# A nanobody against a Campylobacter RelE/ParE family toxin

The target is a Campylobacter RelE/ParE family toxin from a type II toxin-antitoxin system.

Target sequence: MNIILTEYFIESLGKIVDFIAKGSEARADKFADDVFAAIQSATFMPKKHRKNEFLGDENARDIIFKGYVITFCIKENELEVLEIFKENLPSFY

Starting nanobody, numbered sequentially along the chain: QLQLVESGGGLVQAGGSMRLSCAASRNVVYYRLGWHRQAPGKQRELVAKIFVTYTSYADSVKGRFTISRDNTKNTVYLQMNSLKVEDTAVYYCAAKLLGTSETYWGQGTQVTVSS

Here is the predicted structure of the unmutated complex.
Amino acid sequence: MNIILTEYFIESLGKIVDFIAKGSEARADKFADDVFAAIQSATFMPKKHRKNEFLGDENARDIIFKGYVITFCIKENELEVLEIFKENLPSFY
Amino acid sequence: QLQLVESGGGLVQAGGSMRLSCAASRNVVYYRLGWHRQAPGKQRELVAKIFVTYTSYADSVKGRFTISRDNTKNTVYLQMNSLKVEDTAVYYCAAKLLGTSETYWGQGTQVTVSS
């Protein structure tokens, strides 16, 4: 199964990695490695991941990783990675 | 399999500039790319790395060297300014496939800085 990364995903990941790197270059390196390991692992059983109801696509799924959401779309022999973002977490409410 | 070919090395006087290029045989957009160097009798050391927009440099080259990439040409560059004799080394291009332990290396290009 081939992995396709969209430009939007790459830009989104880059912003997160840049932010982490300001605090620790080592943590930024590990985060990038871990994100890609999670994406590669998803190619094994892609339909086991949470459906993405926001996009309205039956083949859209989410990877939940350390408070981040990585959204991908399943195609015939491709896993298209669309975006990564910080999951909203209750903090004051 | 990914192949990396360095070019642009040679002889340069101290204080001069040189630009190294590393052409990849295929798309490297999700690789972490970098330049390493090895002086005679010393261990190979990281010089610069780039992933997406994030860049990082060894302290010994900060302010003098700049790493950049052109994804349309599958090429990574190292612009070296204000060269010093201690920058003399074989420079290696490296590409790490993120999420794995796979790292690909070029064959190296000699940079010699004369006084």

All structures and binding effects here are computed estimates that still need experimental confirmation.

## The acidic patch at target Asp29 and Asp33

Round 1 mutates binder Lys96 to Arg in CDR3, where the lysine forms a salt bridge with target Asp33. Owing to this mutation, the modelled complex weakens greatly. The variant cannot be placed on the target with confidence. Since the charge is conserved, the shape of the side chain may matter. Lys96 stays.

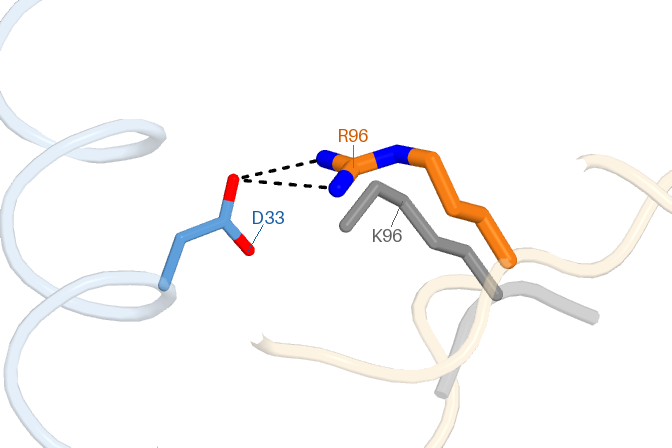
Binder Lys96 to Arg beside target Asp33, with the old side chain gray, the new one orange and the target blue. Here and below, any dashes link polar atoms that lie close in one sampled model; the text counts only contacts that most of the models share.

Round 2 mutates binder Arg32 to Thr in CDR1, where the arginine rests against target Asp29. I'd call this a loser for predicted binding. No reliable binding geometry emerges, but a short, neutral threonine plausibly lacks both the reach and the charge to complement the aspartate. Arg32 stays.

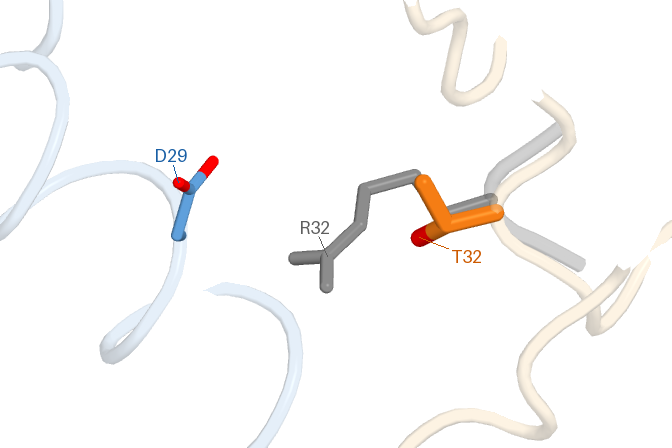
Binder Arg32 to Thr, shown with target Asp29.

## CDR2 and the CDR3 salt bridge

Round 3 mutates binder Thr53 to Ile in CDR2, where the threonine hydrogen-bonds to target Asp18. Carrying this mutation, the nanobody is predicted to bind better than the parent sequence, meaning the best design so far.

Ile53 lies along target helix residues Gly14, Lys15 and Asp18. Binder Tyr54 gains contact with target Asp18 and a hydrogen bond to target Asp29, while binder Phe51 loses touch with target Ala32. Glycine leaves a helix surface open, and covering it with a nonpolar side chain may be worth more than a hydrogen bond for which water competes. Ile53 is carried forward.

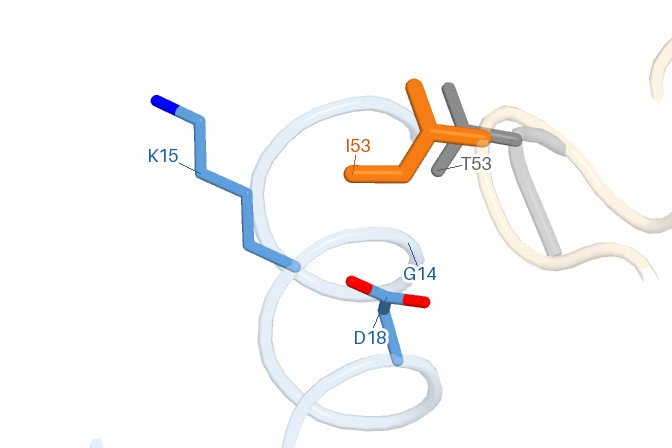
Binder Thr53 to Ile, shown with target Gly14, Lys15 and Asp18.

Round 4 tries binder Lys96 to Arg on the Ile53 parent, whose lysine still pairs with target Asp33. The computed binding outcome, compared with the parent sequence, is a large loss. Arginine keeps the salt bridge, while binder Tyr54 loses contact with target Glu25. That small change does not readily explain so large a drop. Lys96 remains.

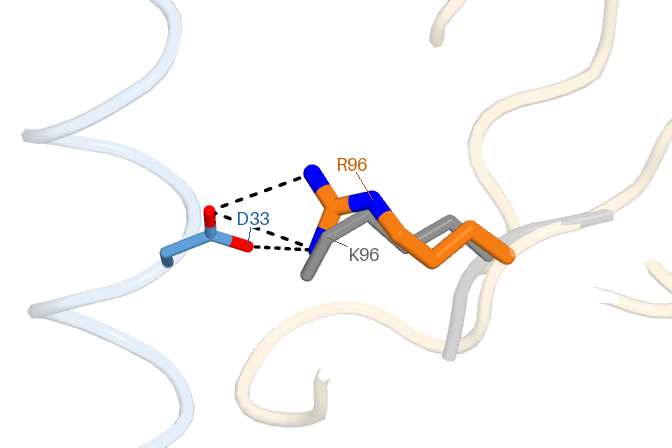
Binder Lys96 to Arg, shown with target Asp33.

Round 5 mutates binder Tyr54 to Ile. The tyrosine spreads across target Val17, Asp18, Ala21 and Glu25 and hydrogen-bonds to target Asp29. Going by the prediction, this mutation probably impairs binding severely. The nanobody's placement becomes uncertain, perhaps because a branched aliphatic side chain cannot cover the surface that a long, flat phenol does. Tyr54 is retained.

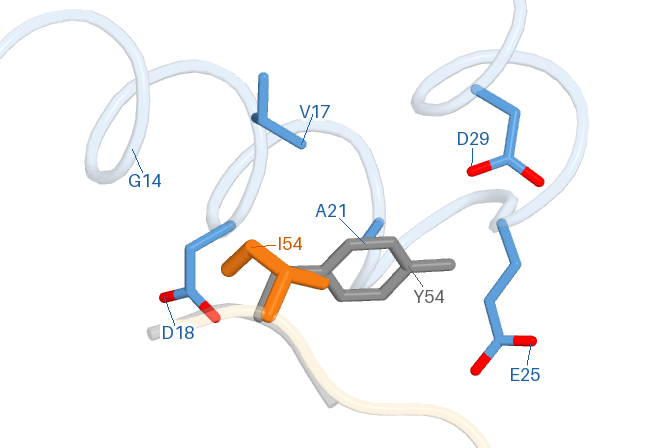
Binder Tyr54 to Ile among target Val17, Asp18, Ala21, Glu25 and Asp29.

## CDR1 and CDR3 near target Phe36 and Asp33

Round 6 mutates binder Tyr30 to Ala in CDR1, where the ring touches target Leu5, on a strand, and target Phe36, on a helix. The mutation leaves the nanobody's predicted hold tighter than that of the parent sequence.

Ala30 keeps only the contact with target Phe36. Alongside it, binder Val29 now reaches target Ile10, and binder Arg32 settles against target Asp29. Removing bulk may let the whole loop sit closer. Ala30 joins Ile53 in the parent sequence.

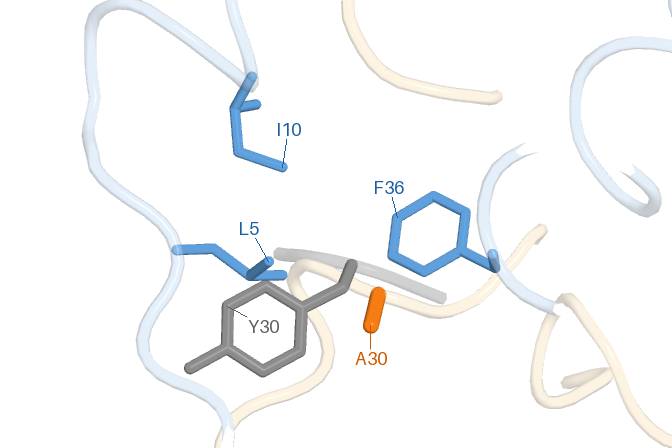
Binder Tyr30 to Ala, shown with target Leu5, Ile10 and Phe36.

Round 7 applies binder Lys96 to Arg to this new parent, again replacing the salt-bridge partner of target Asp33. Owing to the swap, the complex is predicted to weaken sharply. The bridge survives, but binder Arg32 loses its packing against target Asp29, as does binder Tyr54 against target Asp18. Accommodating the larger guanidinium group may shift the nanobody at the expense of other contacts. The parent keeps lysine.

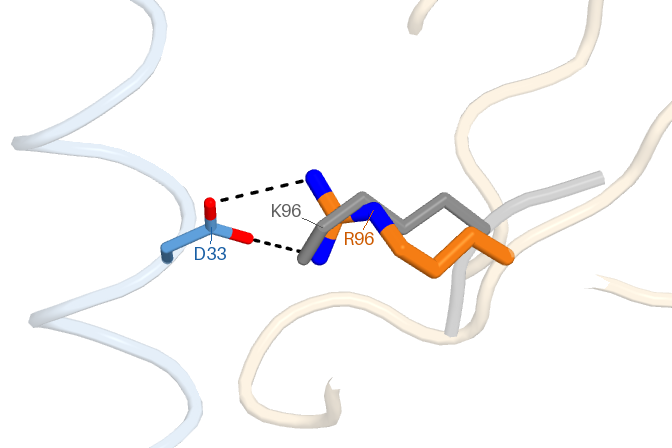
Binder Lys96 to Arg next to target Asp33.

Round 8 mutates binder Gly99 to Ala in CDR3, where the glycine backbone hydrogen-bonds to target Asp33. I'd call this a heavy loser for modelled binding. There is no trustworthy arrangement to inspect, but even a methyl group could crowd the target helix or restrict a backbone shape that glycine adopts easily. Gly99 stays.

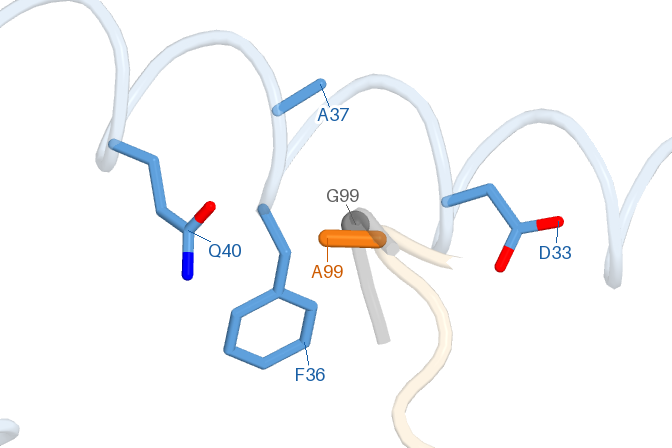
Binder Gly99 to Ala, shown with target Asp33, Phe36, Ala37 and Gln40.

## The surface from target Val17 to Glu25

Round 9 mutates binder Tyr54 to His. In the current parent, the tyrosine contacts target Val17, Asp18, Ala21 and Glu25. Carrying histidine, the nanobody is expected to bind far worse than the parent sequence.

His54 touches target Val17 and Glu25 and hydrogen-bonds to target Asp18 and Glu25, but misses Ala21. Binder Lys49 gains contact with target Glu25, while binder Ser56 loses its hydrogen bond there and binder Ile53 parts from target Lys15 and Asp18. The new polar bonds apparently cannot repay the disturbance across CDR2. The mutation is dropped.

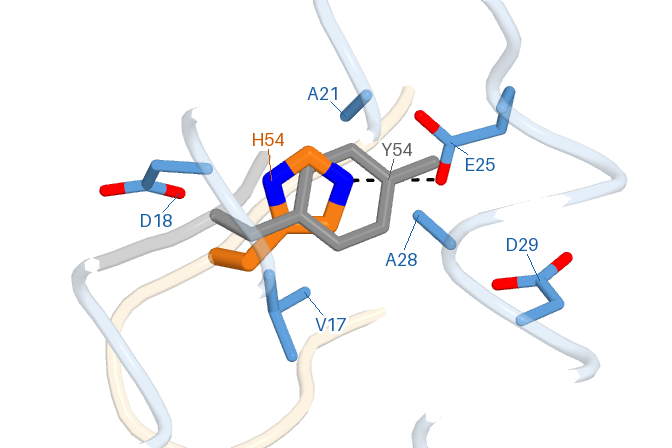
Binder Tyr54 to His among target Val17, Asp18, Ala21 and Glu25.

Round 10 mutates binder Tyr54 to Ser, replacing the ring over that same surface with a short hydroxyl side chain. Against the parent sequence, the predicted binding outcome is a large loss. The complex has no dependable geometry, which suggests that a hydroxyl without the ring's reach and area is insufficient. Tyr54 stays.

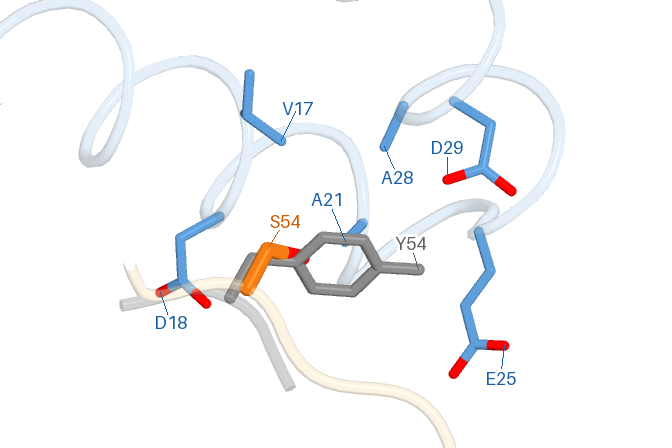
Binder Tyr54 to Ser, shown with target Val17, Asp18, Ala21 and Glu25.

Round 11 mutates binder Ser56 to Thr, where the serine hydrogen-bonds to target Glu25. As modelled, the mutation probably impairs binding greatly. Thr56 only grazes that glutamate. Binder Ile53 loses target Lys15 and Asp18, and binder Tyr54 also loses Asp18, although binder Arg32 gains a hydrogen bond to the backbone of target Asp29. The added methyl may turn the hydroxyl away and displace the loop. Ser56 is kept.

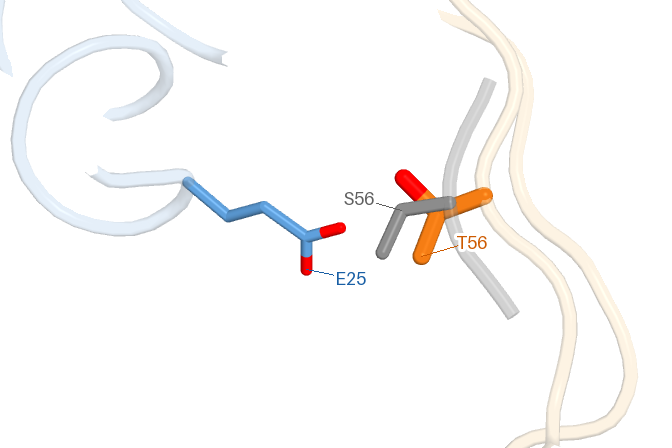
Binder Ser56 to Thr beside target Glu25.

## Contacts with target Phe36 and Glu25

Round 12 mutates binder Ala30 to Leu, where the alanine touches target Phe36. This leaves the computed hold on the target much looser than the parent's. Leu30 reaches target Leu5 and Phe36, as tyrosine does, but packing is lost between binder Val29 and target Ile10, binder Arg32 and target Asp29, and binder Phe51 and target Val17. Both larger residues seem to reach the strand at their neighbors' expense. Ala30 stays.

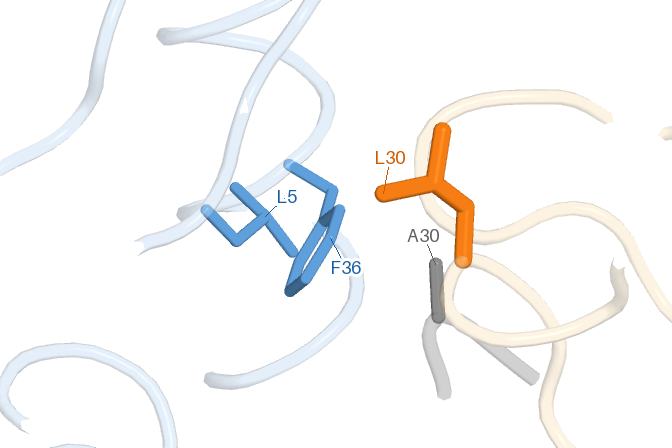
Binder Ala30 to Leu, shown with target Leu5 and Phe36.

Round 13 mutates binder Ser56 to Pro, replacing the hydrogen-bond partner of target Glu25. Owing to this mutation, the predicted complex weakens greatly. Pro56 scarcely meets the glutamate. Binder Tyr54 gains contact with target Ala28 and a hydrogen bond to the backbone of target Glu25, but leaves Asp18. Binder Phe51 and Ile53 lose target Val17 and Lys15, respectively. As with threonine, losing the serine's bond may let CDR2 slip. The parent is unchanged.

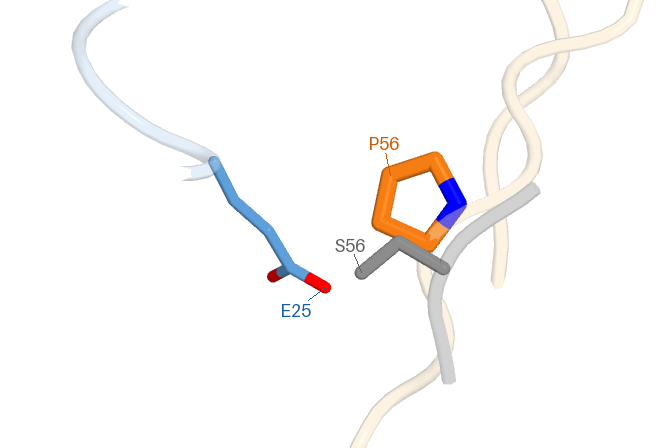
Binder Ser56 to Pro beside target Glu25.

## CDR3 and CDR2 along the target helices

Round 14 mutates binder Gly99 to Asn, at the backbone hydrogen bond to target Asp33. I'd call this a loser for predicted binding, by a wide margin. Asn99 keeps that bond, touches target Phe36 and Ala37, and hydrogen-bonds to target Gln40. However, binder Lys96 loses its salt bridge to target Asp33, which pairs with binder Arg32 instead. Making room for a side chain may disrupt CDR3 more than the added contacts help. Gly99 is retained.

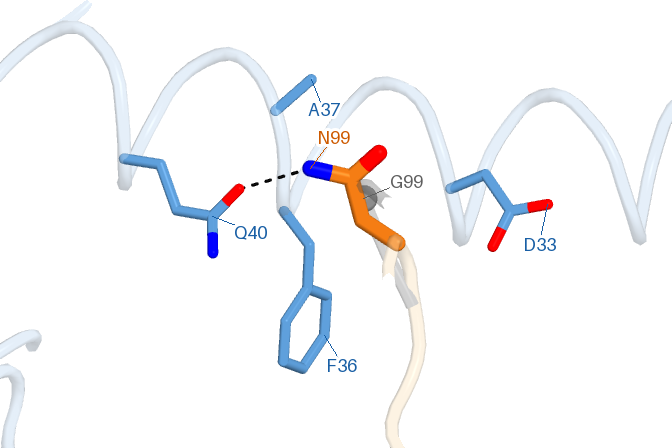
Binder Gly99 to Asn among target Asp33, Phe36, Ala37 and Gln40.

Round 15 mutates binder Tyr54 to Ala, trimming the side chain that covers target Val17, Asp18, Ala21 and Glu25. Carrying alanine here, the nanobody is predicted to bind far worse than the parent sequence. Its position on the target is unresolved. Together with the other replacements, this suggests that the site needs a large aromatic surface. Tyr54 remains.

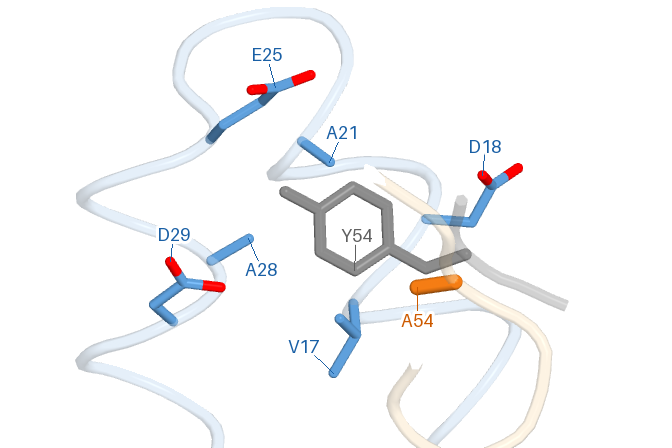
Binder Tyr54 to Ala, shown with target Val17, Asp18, Ala21 and Glu25.

Round 16 mutates binder Val52 to Tyr in CDR2, where the valine sits against target Ile10 and Gly14. The modelled binding outcome, relative to the parent sequence, is a large loss. Tyr52 keeps target Gly14 but trades Ile10 for Glu11. Binder Phe51 loses target Val17 and binder Tyr54 loses target Glu25, while binder Arg32 gains a hydrogen bond to the backbone of target Asp29. The ring is likely too large for the valine's nonpolar niche. Val52 stays.

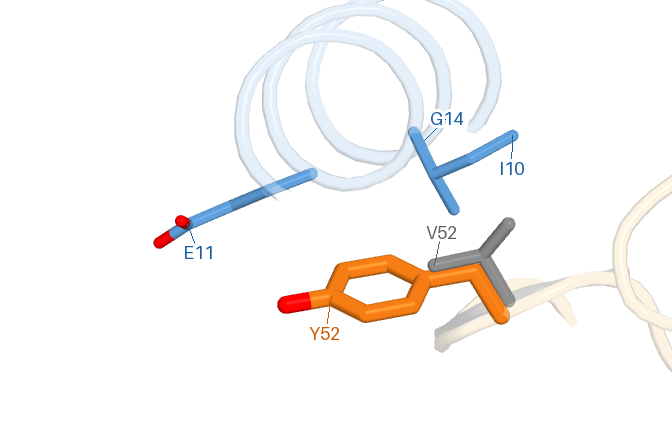
Binder Val52 to Tyr, shown with target Ile10, Glu11 and Gly14.

Round 17 mutates binder Gly99 to Asp, again where the backbone bonds to target Asp33. By the computed estimate, this probably impairs binding severely. No convincing placement is found. As with alanine and asparagine, having a side chain at all may be the difficulty, and a negative charge near target Asp33 could add repulsion. Gly99 is kept.

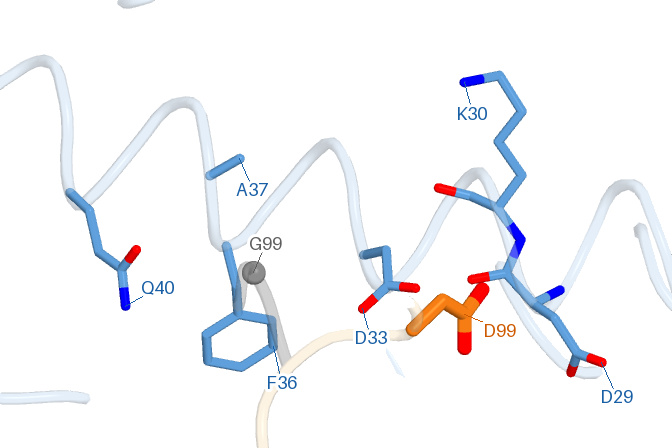
Binder Gly99 to Asp, overlaid on the parent's pose, with target Asp29, Lys30, Asp33, Phe36, Ala37 and Gln40.

## The whole interface

The best design carries two binder mutations, Thr53 to Ile and Tyr30 to Ala. It is predicted to bind far better than the starting nanobody, with moderate confidence in the modelled interface.

Final sequence: QLQLVESGGGLVQAGGSMRLSCAASRNVVAYRLGWHRQAPGKQRELVAKIFVIYTSYADSVKGRFTISRDNTKNTVYLQMNSLKVEDTAVYYCAAKLLGTSETYWGQGTQVTVSS

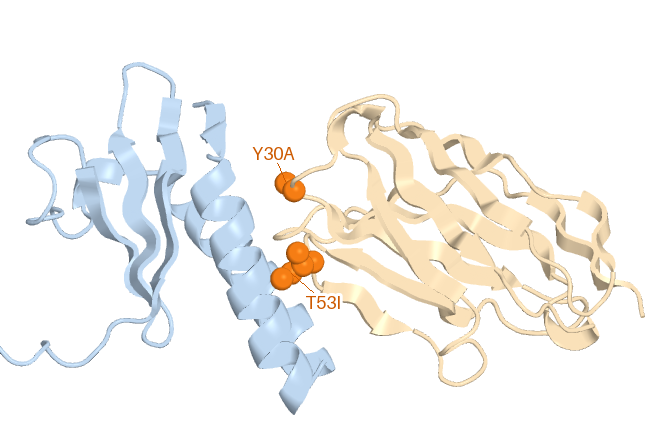
The final complex, with the target pale blue, the binder pale orange and side chains that differ from the start as orange spheres.

The predictions favor a CDR2 that lays nonpolar side chains along the target's helical surface: compact Val52 at target Ile10 and Gly14, Ile53 over target Gly14, Lys15 and Asp18, and the large ring of Tyr54 across target Val17, Asp18, Ala21 and Glu25. In CDR1 they favor a small residue at position 30, beside target Phe36. Binder Phe51 and Leu98 also touch that phenylalanine, although no round tests them.

For the target's acidic residues, the predictions favor closely fitted partners. Binder Ser56 hydrogen-bonds to target Glu25, and binder Arg32 and the untested Lys49 form salt bridges with target Asp29. Binder Lys96 and the backbone of binder Gly99 engage target Asp33.

They disfavor bulk at binder positions 30 and 52, smaller substitutes for Tyr54, threonine at 32, proline at 56 and every side chain tried at 99. Even the conservative mutations Lys96 to Arg and Ser56 to Thr carry large predicted costs. Overall, the predictions favor side chains that let their neighbors stay seated over those that merely add contacts of their own.